# Minibinder variants against a DUF7674 domain-containing protein

Target, DUF7674 domain-containing protein: MNKDNAIENYLKKVPEIQEQFLLRCKDSLIDNTDGAYVVWSLGLVPCIIENMKKYESNKDMLIRTFEFFEEMATSDEEVRELLLYSVLEKLGDDKDILNTSMSLMGENTLKYSKQVENFFGR

Starting minibinder: MERFGKALIDIRQPKYPGKDPNSDDQFAQIEIKDLETGKEYKMLVRFKDGKWSYRTNPNFDLNDPKVRKIADEIYEAAKKGDKKKIIELLLKIV

In silico complex, binder last:
């Protein structure tokens, strides 16, 4: 897995999000040529946050989502940076979303989430 | 989103600690919603492959020279990270 193919690997693990993701990208004026940070932060992550607001309905896909985040957290620097700055940055924007996320995070994802929160002073 | 009179504005320009400021991953997502009409105006400013560019949704009618001039000015302000100027210019659209 690398920065550029992470989205394909995620969608293989969580295929049920694909229709929502593609619609979000269209509405956000983005496509796959915009690069990983744009696709993740403006396309994918908002869909994940939306699904977390209906946690009980989406529990199985969210568990698999955070398993994938733990894979990213133990990957090379480029994939780790994608996790930190497109995913964990946005998860920390909302206290309720962050609290839900922390209950699903693996050990390394949780460590990096705390670093991001410390950086933003929140 | 933040309220400015009869408009809601959202500007997102992520900061990446330790990231090269010339990274191809730079962007600004800019939105204004006119609360009286419900119209949303969206702009995405990108730095990619060594080039800056922008694109808009259809409510930003770039065929109108006044709108195009404002969009070009927002684009230049976004490249500099000047949020205050971006807000000022957005309020001229609604």
């Amino acid at each position: 897995m690398n920065k550029d193919n992470a989205i394909e690997n995620y969608l293989k693990k969580v295929p049920e999000i694909q229709e929502q993701f593609l619609l979000r990208c269209k509405d956000s004026l983005i496509d796959n040529t915009d690069g990983a940070y744009v696709v993740w932060s403006l396309g994918l992550v908002p869909c994940i946050i939306e699904n977390m607001k209906k946690y009980e309905s989406n529990k199985d896909m969210l568990i698999r989502t955070f398993e994938f985040f733990e894979e990213m957290a133990t990957s090379d620097e480029e994939v780790r940076e994608l996790l930190l700055y497109s995913v964990l940055e946005k998860l920390g924007d909302d206290k309720d979303i962050l609290n839900t996320s922390m209950s699903l995070m693996g050990e390394n994802t949780l460590k990096y989430s705390k670093q991001v929160e410390n950086f933003f002073g929140r | 989103m933040e309220r400015f009179g009869k408009a809601l504005i959202d500007i997102r320009q992520p900061k990446y600690p330790g990231k090269d400021p010339n990274s191809d991953d730079q962007f600004a997502q800019i939105e204004i919603k006119d609360l009286e009409t419900g119209k949303e105006y969206k702009m995405l400013v990108r730095f990619k492959d060594g080039k800056w560019s922008y694109r808009t949704n259809p409510n930003f009618d770039l065929n109108d020279p006044k709108v195009r001039k404002i969009a070009d000015e927002i684009y230049e302000a976004a490249k500099k990270g000047d949020k205050k100027k971006i807000i000022e210019l957005l309020l001229k659209i609604v």

All structures and binding effects described here were computed and would have to be confirmed by experiment.

## 1. Phe27Ile + Arg55His

When Phe27Ile + Arg55His was introduced, the predicted verdict was impaired binding. In the starting parent, strand residue Phe27 lay against target Val38 and Leu42, while binder Arg55 hydrogen-bonded to the backbone of target Leu29 and paired with target Asp34. The candidate could not be placed reliably on the target, and neither mutation could be blamed separately.

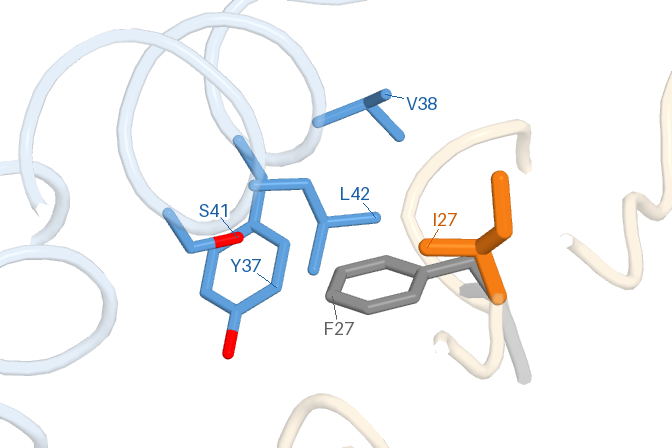
Phe27Ile, with the old side chain in gray, the new one in orange, and target Tyr37, Val38, Ser41 and Leu42 in blue. In every panel, a dashed line is a polar contact in that particular model; a bond that most other predictions lack is treated as absent in the text.

## 2. Lys42Leu

The Lys42Leu variant was predicted to bind about as well as the parent. At this strand position, lysine had only grazed target Asp27 and Leu29, and leucine rested on target Ser28 instead. One marginal contact had apparently replaced another, and the parent was retained.

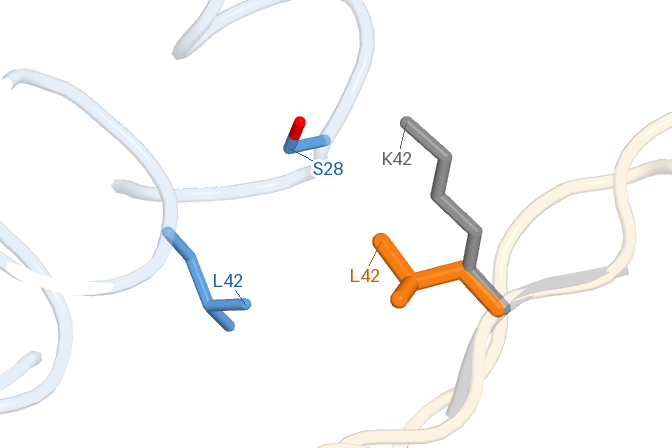
Lys42Leu near target Ser28 and Leu42, with the old binder superimposed on the new pose.

## 3. Arg55Val

The computed consequence of Arg55Val was greatly weakened binding. No dependable binding mode emerged. Valine generally suits a strand, but it is short and uncharged, so the likely cause was loss of the arginine's salt bridge to target Asp34 and its hydrogen bond to the target Leu29 backbone.

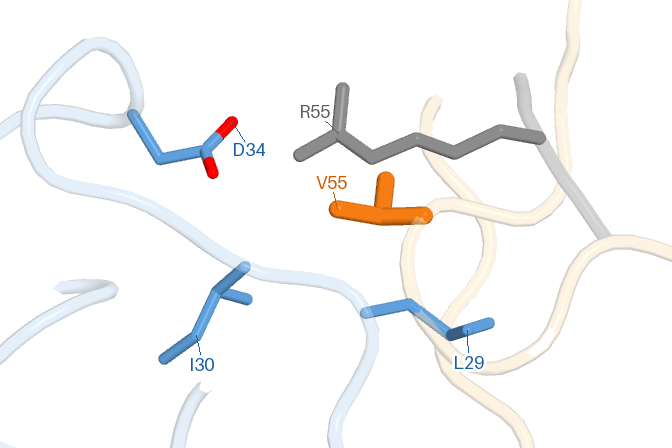
Arg55Val superimposed on the parent's pose, with target Leu29, Ile30 and Asp34.

## 4. Tyr16Glu

With Tyr16Glu in place, the modelled binder underperformed the parent. This loop tyrosine had packed against target Tyr37 and Tyr85, whereas the candidate's placement was uncertain. Glutamate was probably a poor partner for those aromatic rings, since it offers little nonpolar surface and is costly to remove from water.

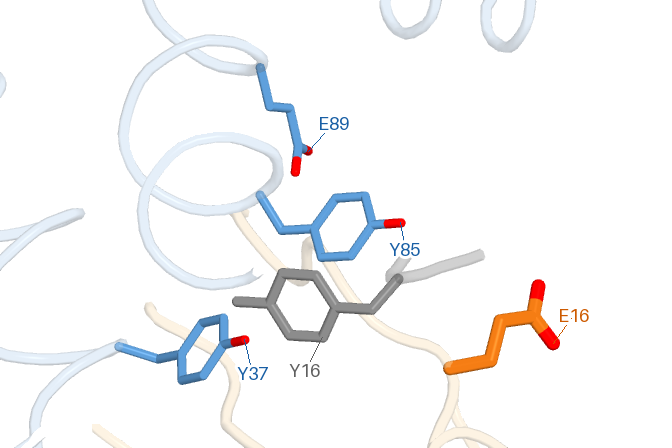
Tyr16Glu superimposed on the parent's pose, with target Tyr37, Tyr85 and Glu89.

## 5. Arg46Lys

Incorporating Arg46Lys was predicted to boost affinity substantially, and this candidate became the parent. The strand arginine had touched target Val38 and engaged target Asp34 through packing, a salt bridge and a hydrogen bond to its backbone. Lysine kept the packing and salt bridge with Asp34, left Val38, and hydrogen-bonded to target Thr33 instead.

Elsewhere, binder Arg12 lost its salt bridge to target Glu89 and exchanged one like-charged target neighbor, Lys90, for another, Arg24. The smaller cationic group at position 46 may have fitted the target loop better, although the contacts did not fully explain so large a gain.

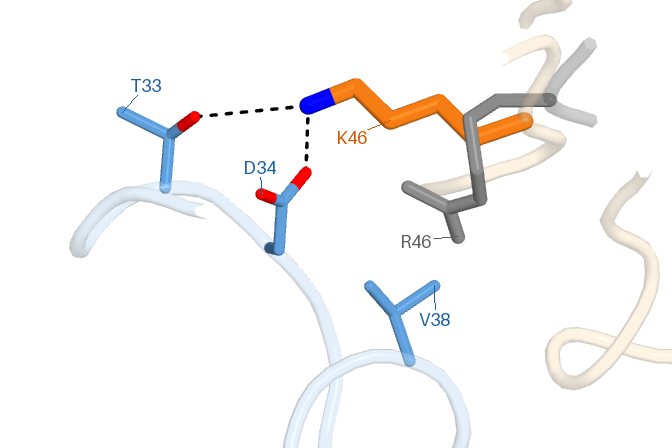
Arg46Lys with target Thr33, Asp34 and Val38.

## 6. Lys48Asn + Arg55Ser

Introducing Lys48Asn + Arg55Ser impaired predicted binding. Both mutations shortened a strand side chain and removed a positive charge. Asn48 preserved the hydrogen bond to the target Thr33 backbone but lacked lysine's packing along target Thr33, Asp34 and Gly35. Ser55 merely touched target Leu29, whereas arginine had bonded to its backbone and paired with target Asp31 and Asp34. Binder Arg12 also returned toward target Lys90. A poorer match to the acidic loop was plausible, but the mutations' effects could not be separated.

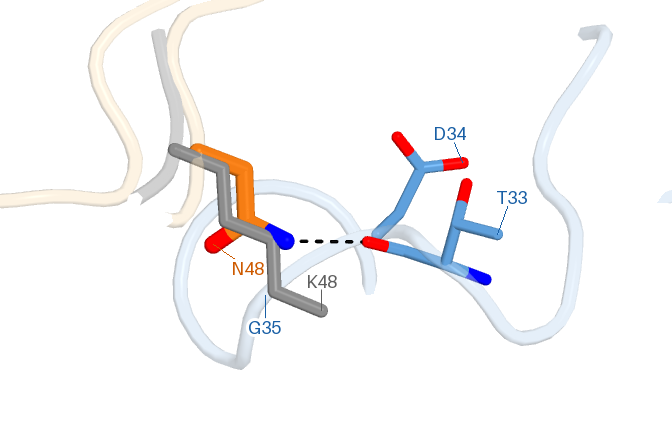
Lys48Asn with target Thr33, Asp34 and Gly35.

## 7. Phe27Met

The Phe27Met variant was expected to bind far worse than the parent. The phenyl ring had covered Tyr37, Val38, Ser41 and Leu42 on a target helix, and methionine yielded no convincing complex. Hydrophobicity alone seemed insufficient, perhaps because a flexible chain could not reproduce a broad, rigid ring face.

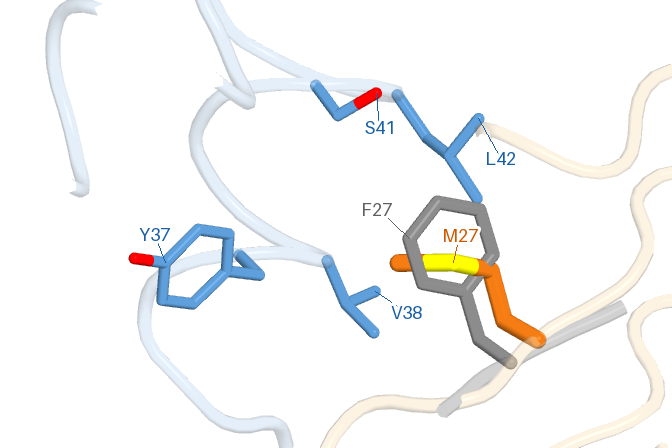
Phe27Met with target Tyr37, Val38, Ser41 and Leu42.

## 8. Gln29Asn

The predicted consequence of Gln29Asn was weakened binding. Both amides reached target Leu42 from this strand position, so the local contact did not explain the result. Indirect effects may have contributed: binder Lys48 lost its hydrogen bond to the target Thr33 backbone, and binder Arg12 moved from target Arg24 toward Lys90, albeit gaining a salt bridge to target Asp93.

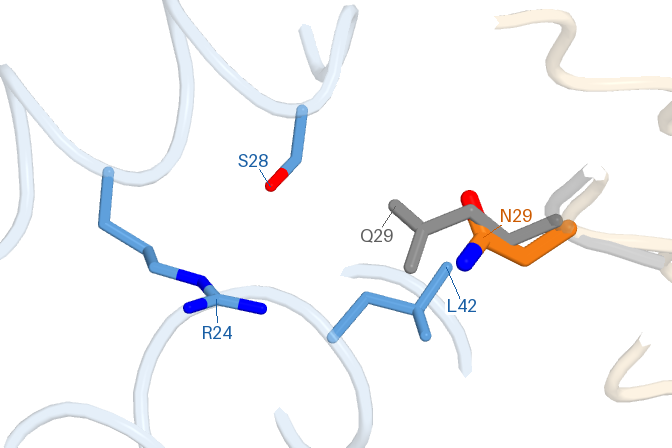
Gln29Asn with target Arg24, Ser28 and Leu42.

## 9. Arg55His

With Arg55His alone in place, the modelled binder fell far short of the parent. Arginine had bridged target Asp31, Asp34 and the Leu29 backbone, while histidine left the complex without a reliable arrangement. Histidine is shorter and mostly uncharged at neutral pH, so this result, like those involving valine and serine, suggested a need for both reach and positive charge.

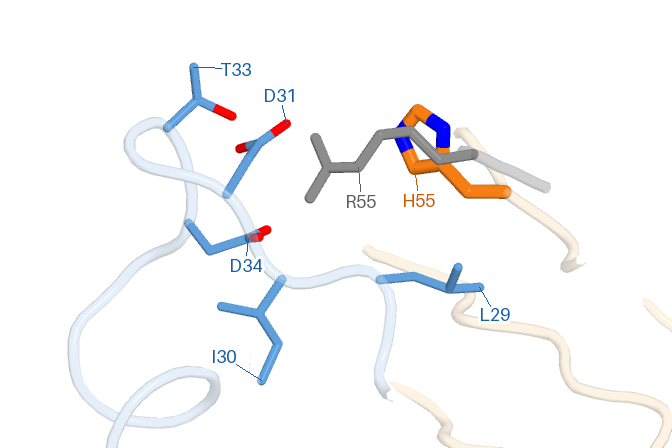
Arg55His with target Leu29, Ile30, Asp31, Thr33 and Asp34.

## 10. Phe27Arg

Incorporating Phe27Arg sharply reduced predicted affinity. The ring that had covered target Tyr37, Val38, Ser41 and Leu42 was gone, and no trustworthy pose was obtained. Arginine supplied bulk but presumably brought charge onto a largely nonpolar patch. Like isoleucine and methionine, it also lacked an aromatic ring.

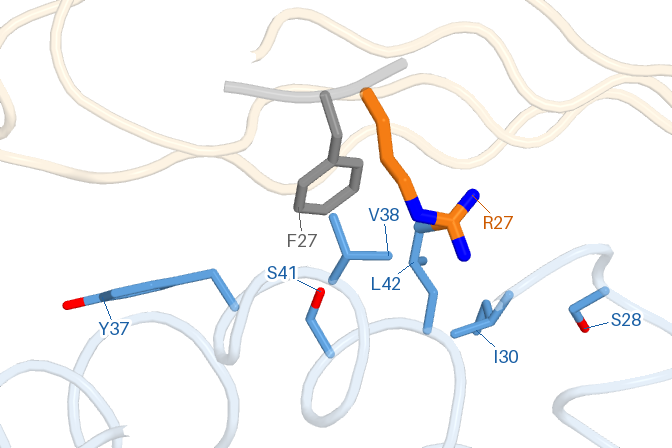
Phe27Arg with target Ser28, Ile30, Tyr37, Val38, Ser41 and Leu42.

## 11. Lys42Thr

When Lys42Thr was introduced, the computed verdict was severely impaired binding. In this parent, Lys42 formed a salt bridge with target Asp27 and a hydrogen bond to its backbone. Threonine made no lasting contact, and binder Lys48 stopped packing against target Asp34. New contacts from binder Tyr16 to target Phe119 and Phe120 did not compensate. Leucine may have been tolerated earlier because the lysine was scarcely engaged in that parent, or because leucine could still reach the target.

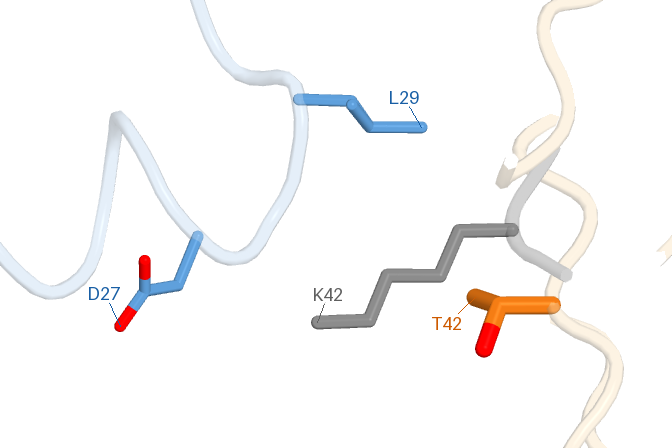
Lys42Thr with target Asp27 and Leu29.

## 12. Gly18Pro

The Gly18Pro variant was predicted to bind far better and became the parent. Neither residue at this loop position contacted the target consistently, but binder Tyr16 gained packing against target Phe119 and Phe120, and binder Arg12 against target Leu42. Because the same Tyr16 contacts had appeared with Lys42Thr, they were unlikely to be the whole explanation. Proline restricts the backbone much more than glycine and may have held the loop in a shape suited to binding.

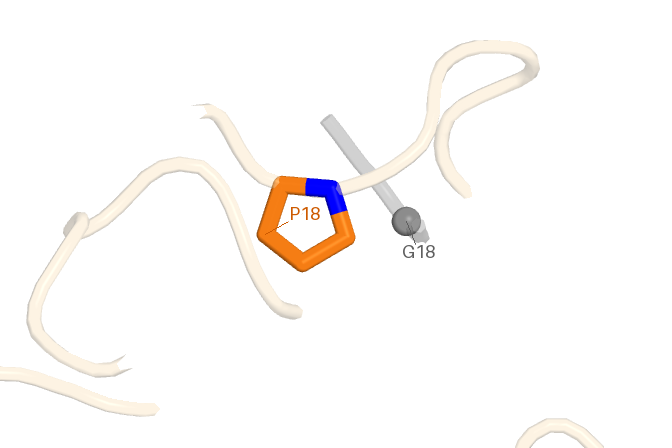
Gly18Pro, with the old binder superimposed on the new pose and no target residue near enough to draw.

## 13. Asp10Glu + Arg12Ile

The modelled consequence of Asp10Glu + Arg12Ile was strengthened binding, and both strand mutations were carried forward. Position 10 made no persistent target contact before or after. Ile12 maintained the packing against target Leu42 while removing a positive charge near target Arg24. Relief of that repulsion was a reasonable explanation, but neither mutation was tested alone.

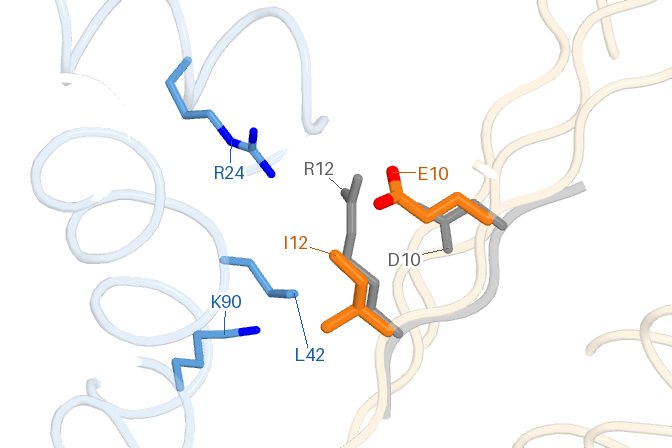
Asp10Glu + Arg12Ile with target Arg24, Leu42 and Lys90.

## 14. Ile12Leu

With Ile12Leu in place, the binder was predicted to underperform the parent by a wide margin. Leucine lost the contact with target Leu42, and the binder shifted. Its Pro18 now met target Tyr37, Ser41 and Tyr85, while its Lys15 lost a backbone hydrogen bond and packing with target Glu89, as well as a salt bridge to target Asp93. Since the side chains are isomers, shape probably mattered, with β-branched isoleucine better suited to the strand and its packing partner.

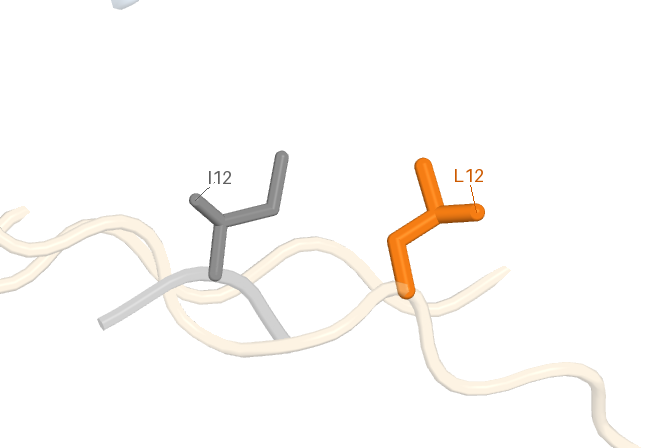
Ile12Leu, with the old binder superimposed on the new pose and no target residue near enough to draw.

## 15. Phe27Trp

Incorporating Phe27Trp left predicted affinity essentially unaltered, and the parent was kept. Tryptophan still covered target Val38, Ser41 and Leu42, though not Tyr37. Binder Ile12 lost contact with target Leu42, and binder Gln29 lost a hydrogen bond to target Arg24. The larger ring may have offset these losses, and its tolerance supported a preference for aromatic side chains here.

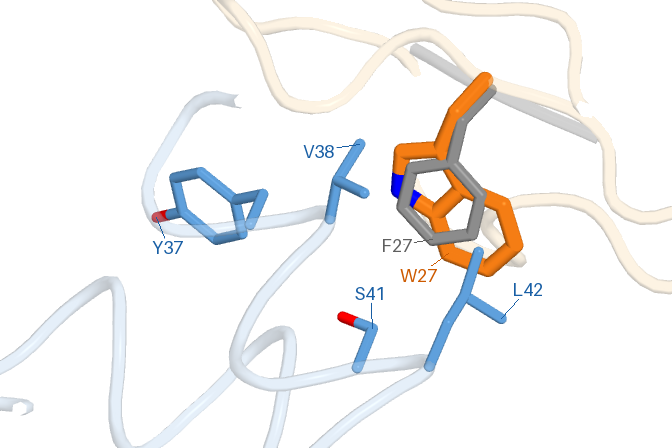
Phe27Trp with target Tyr37, Val38, Ser41 and Leu42.

## 16. Lys15Glu + Asn57Met

Introducing Lys15Glu + Asn57Met, both in loops, greatly impaired computed binding. Glu15 kept the backbone hydrogen bond to target Glu89 and the contact with target Phe120. It lost lysine's packing against Glu89 and salt bridge to target Asp93, though it also removed a like-charge pairing with target Arg122. Met57 settled against target Leu29, which asparagine had only brushed.

Binder Tyr16 traded target Glu89 for Leu84 and Val116. Binder Lys19 met target Tyr85 but lost its salt bridge to Glu77, and binder Asp24 lost a hydrogen bond to the target Ala36 backbone. Charge reversal beside acidic residues was a plausible cause, although a contribution from Met57 could not be excluded.

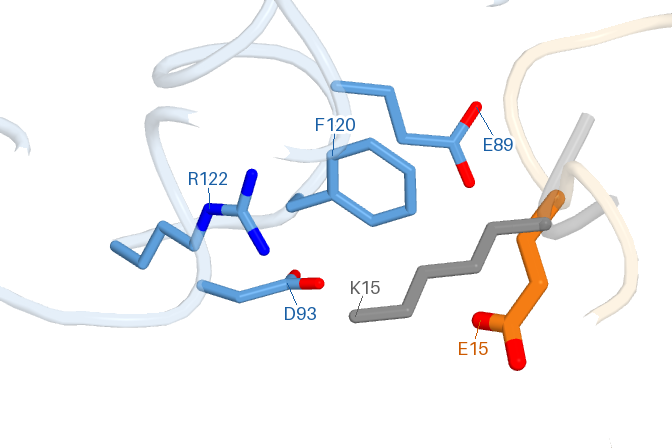
Lys15Glu with target Glu89, Asp93, Phe120 and Arg122.

## Final design and target preferences

Candidate 13 was the best overall. It carried Asp10Glu + Arg12Ile + Gly18Pro + Arg46Lys, had a confidently modelled interface, and was predicted to bind far better than the starting design.

Final sequence: MERFGKALIEIIQPKYPPKDPNSDDQFAQIEIKDLETGKEYKMLVKFKDGKWSYRTNPNFDLNDPKVRKIADEIYEAAKKGDKKKIIELLLKIV

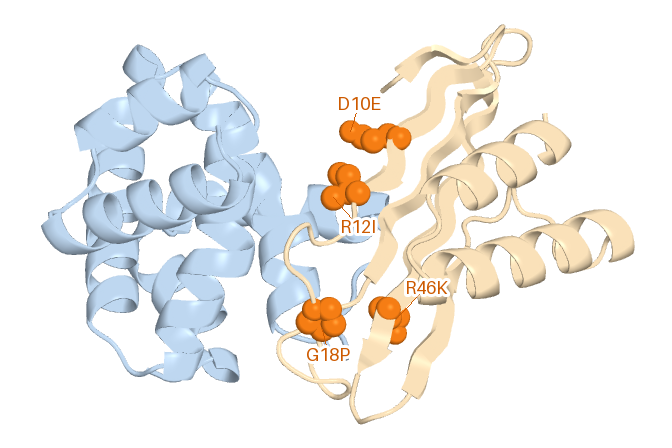
The final complex, with the target in pale blue, the binder in pale orange, and side chains that differ from the start as orange spheres.

The predictions favored long, positively charged side chains along the target's acidic stretch from Asp27 to Asp34. The binder supplied Lys42, Lys46, Lys48 and Arg55, with lysine preferred to arginine at position 46. Against the target helix bearing Val38 and Leu42, they favored phenylalanine or tryptophan at binder position 27, isoleucine at 12, and glutamine over asparagine at 29.

In the binder loop, the favored arrangement combined proline at 18 with an aromatic Tyr16 against target Tyr85, Phe119 and Phe120. On either side, binder Lys15 paired with target Asp93, and binder Lys19 with target Glu77 and Glu81, although neither lysine was varied alone.

The predictions argued against nonaromatic residues at binder position 27, short neutral residues at 55, threonine at 42, leucine at 12, and glutamate at 16 and probably at 15. Even conservative substitutions moved predicted binding strongly in either direction, suggesting that side-chain length and shape mattered alongside chemical class.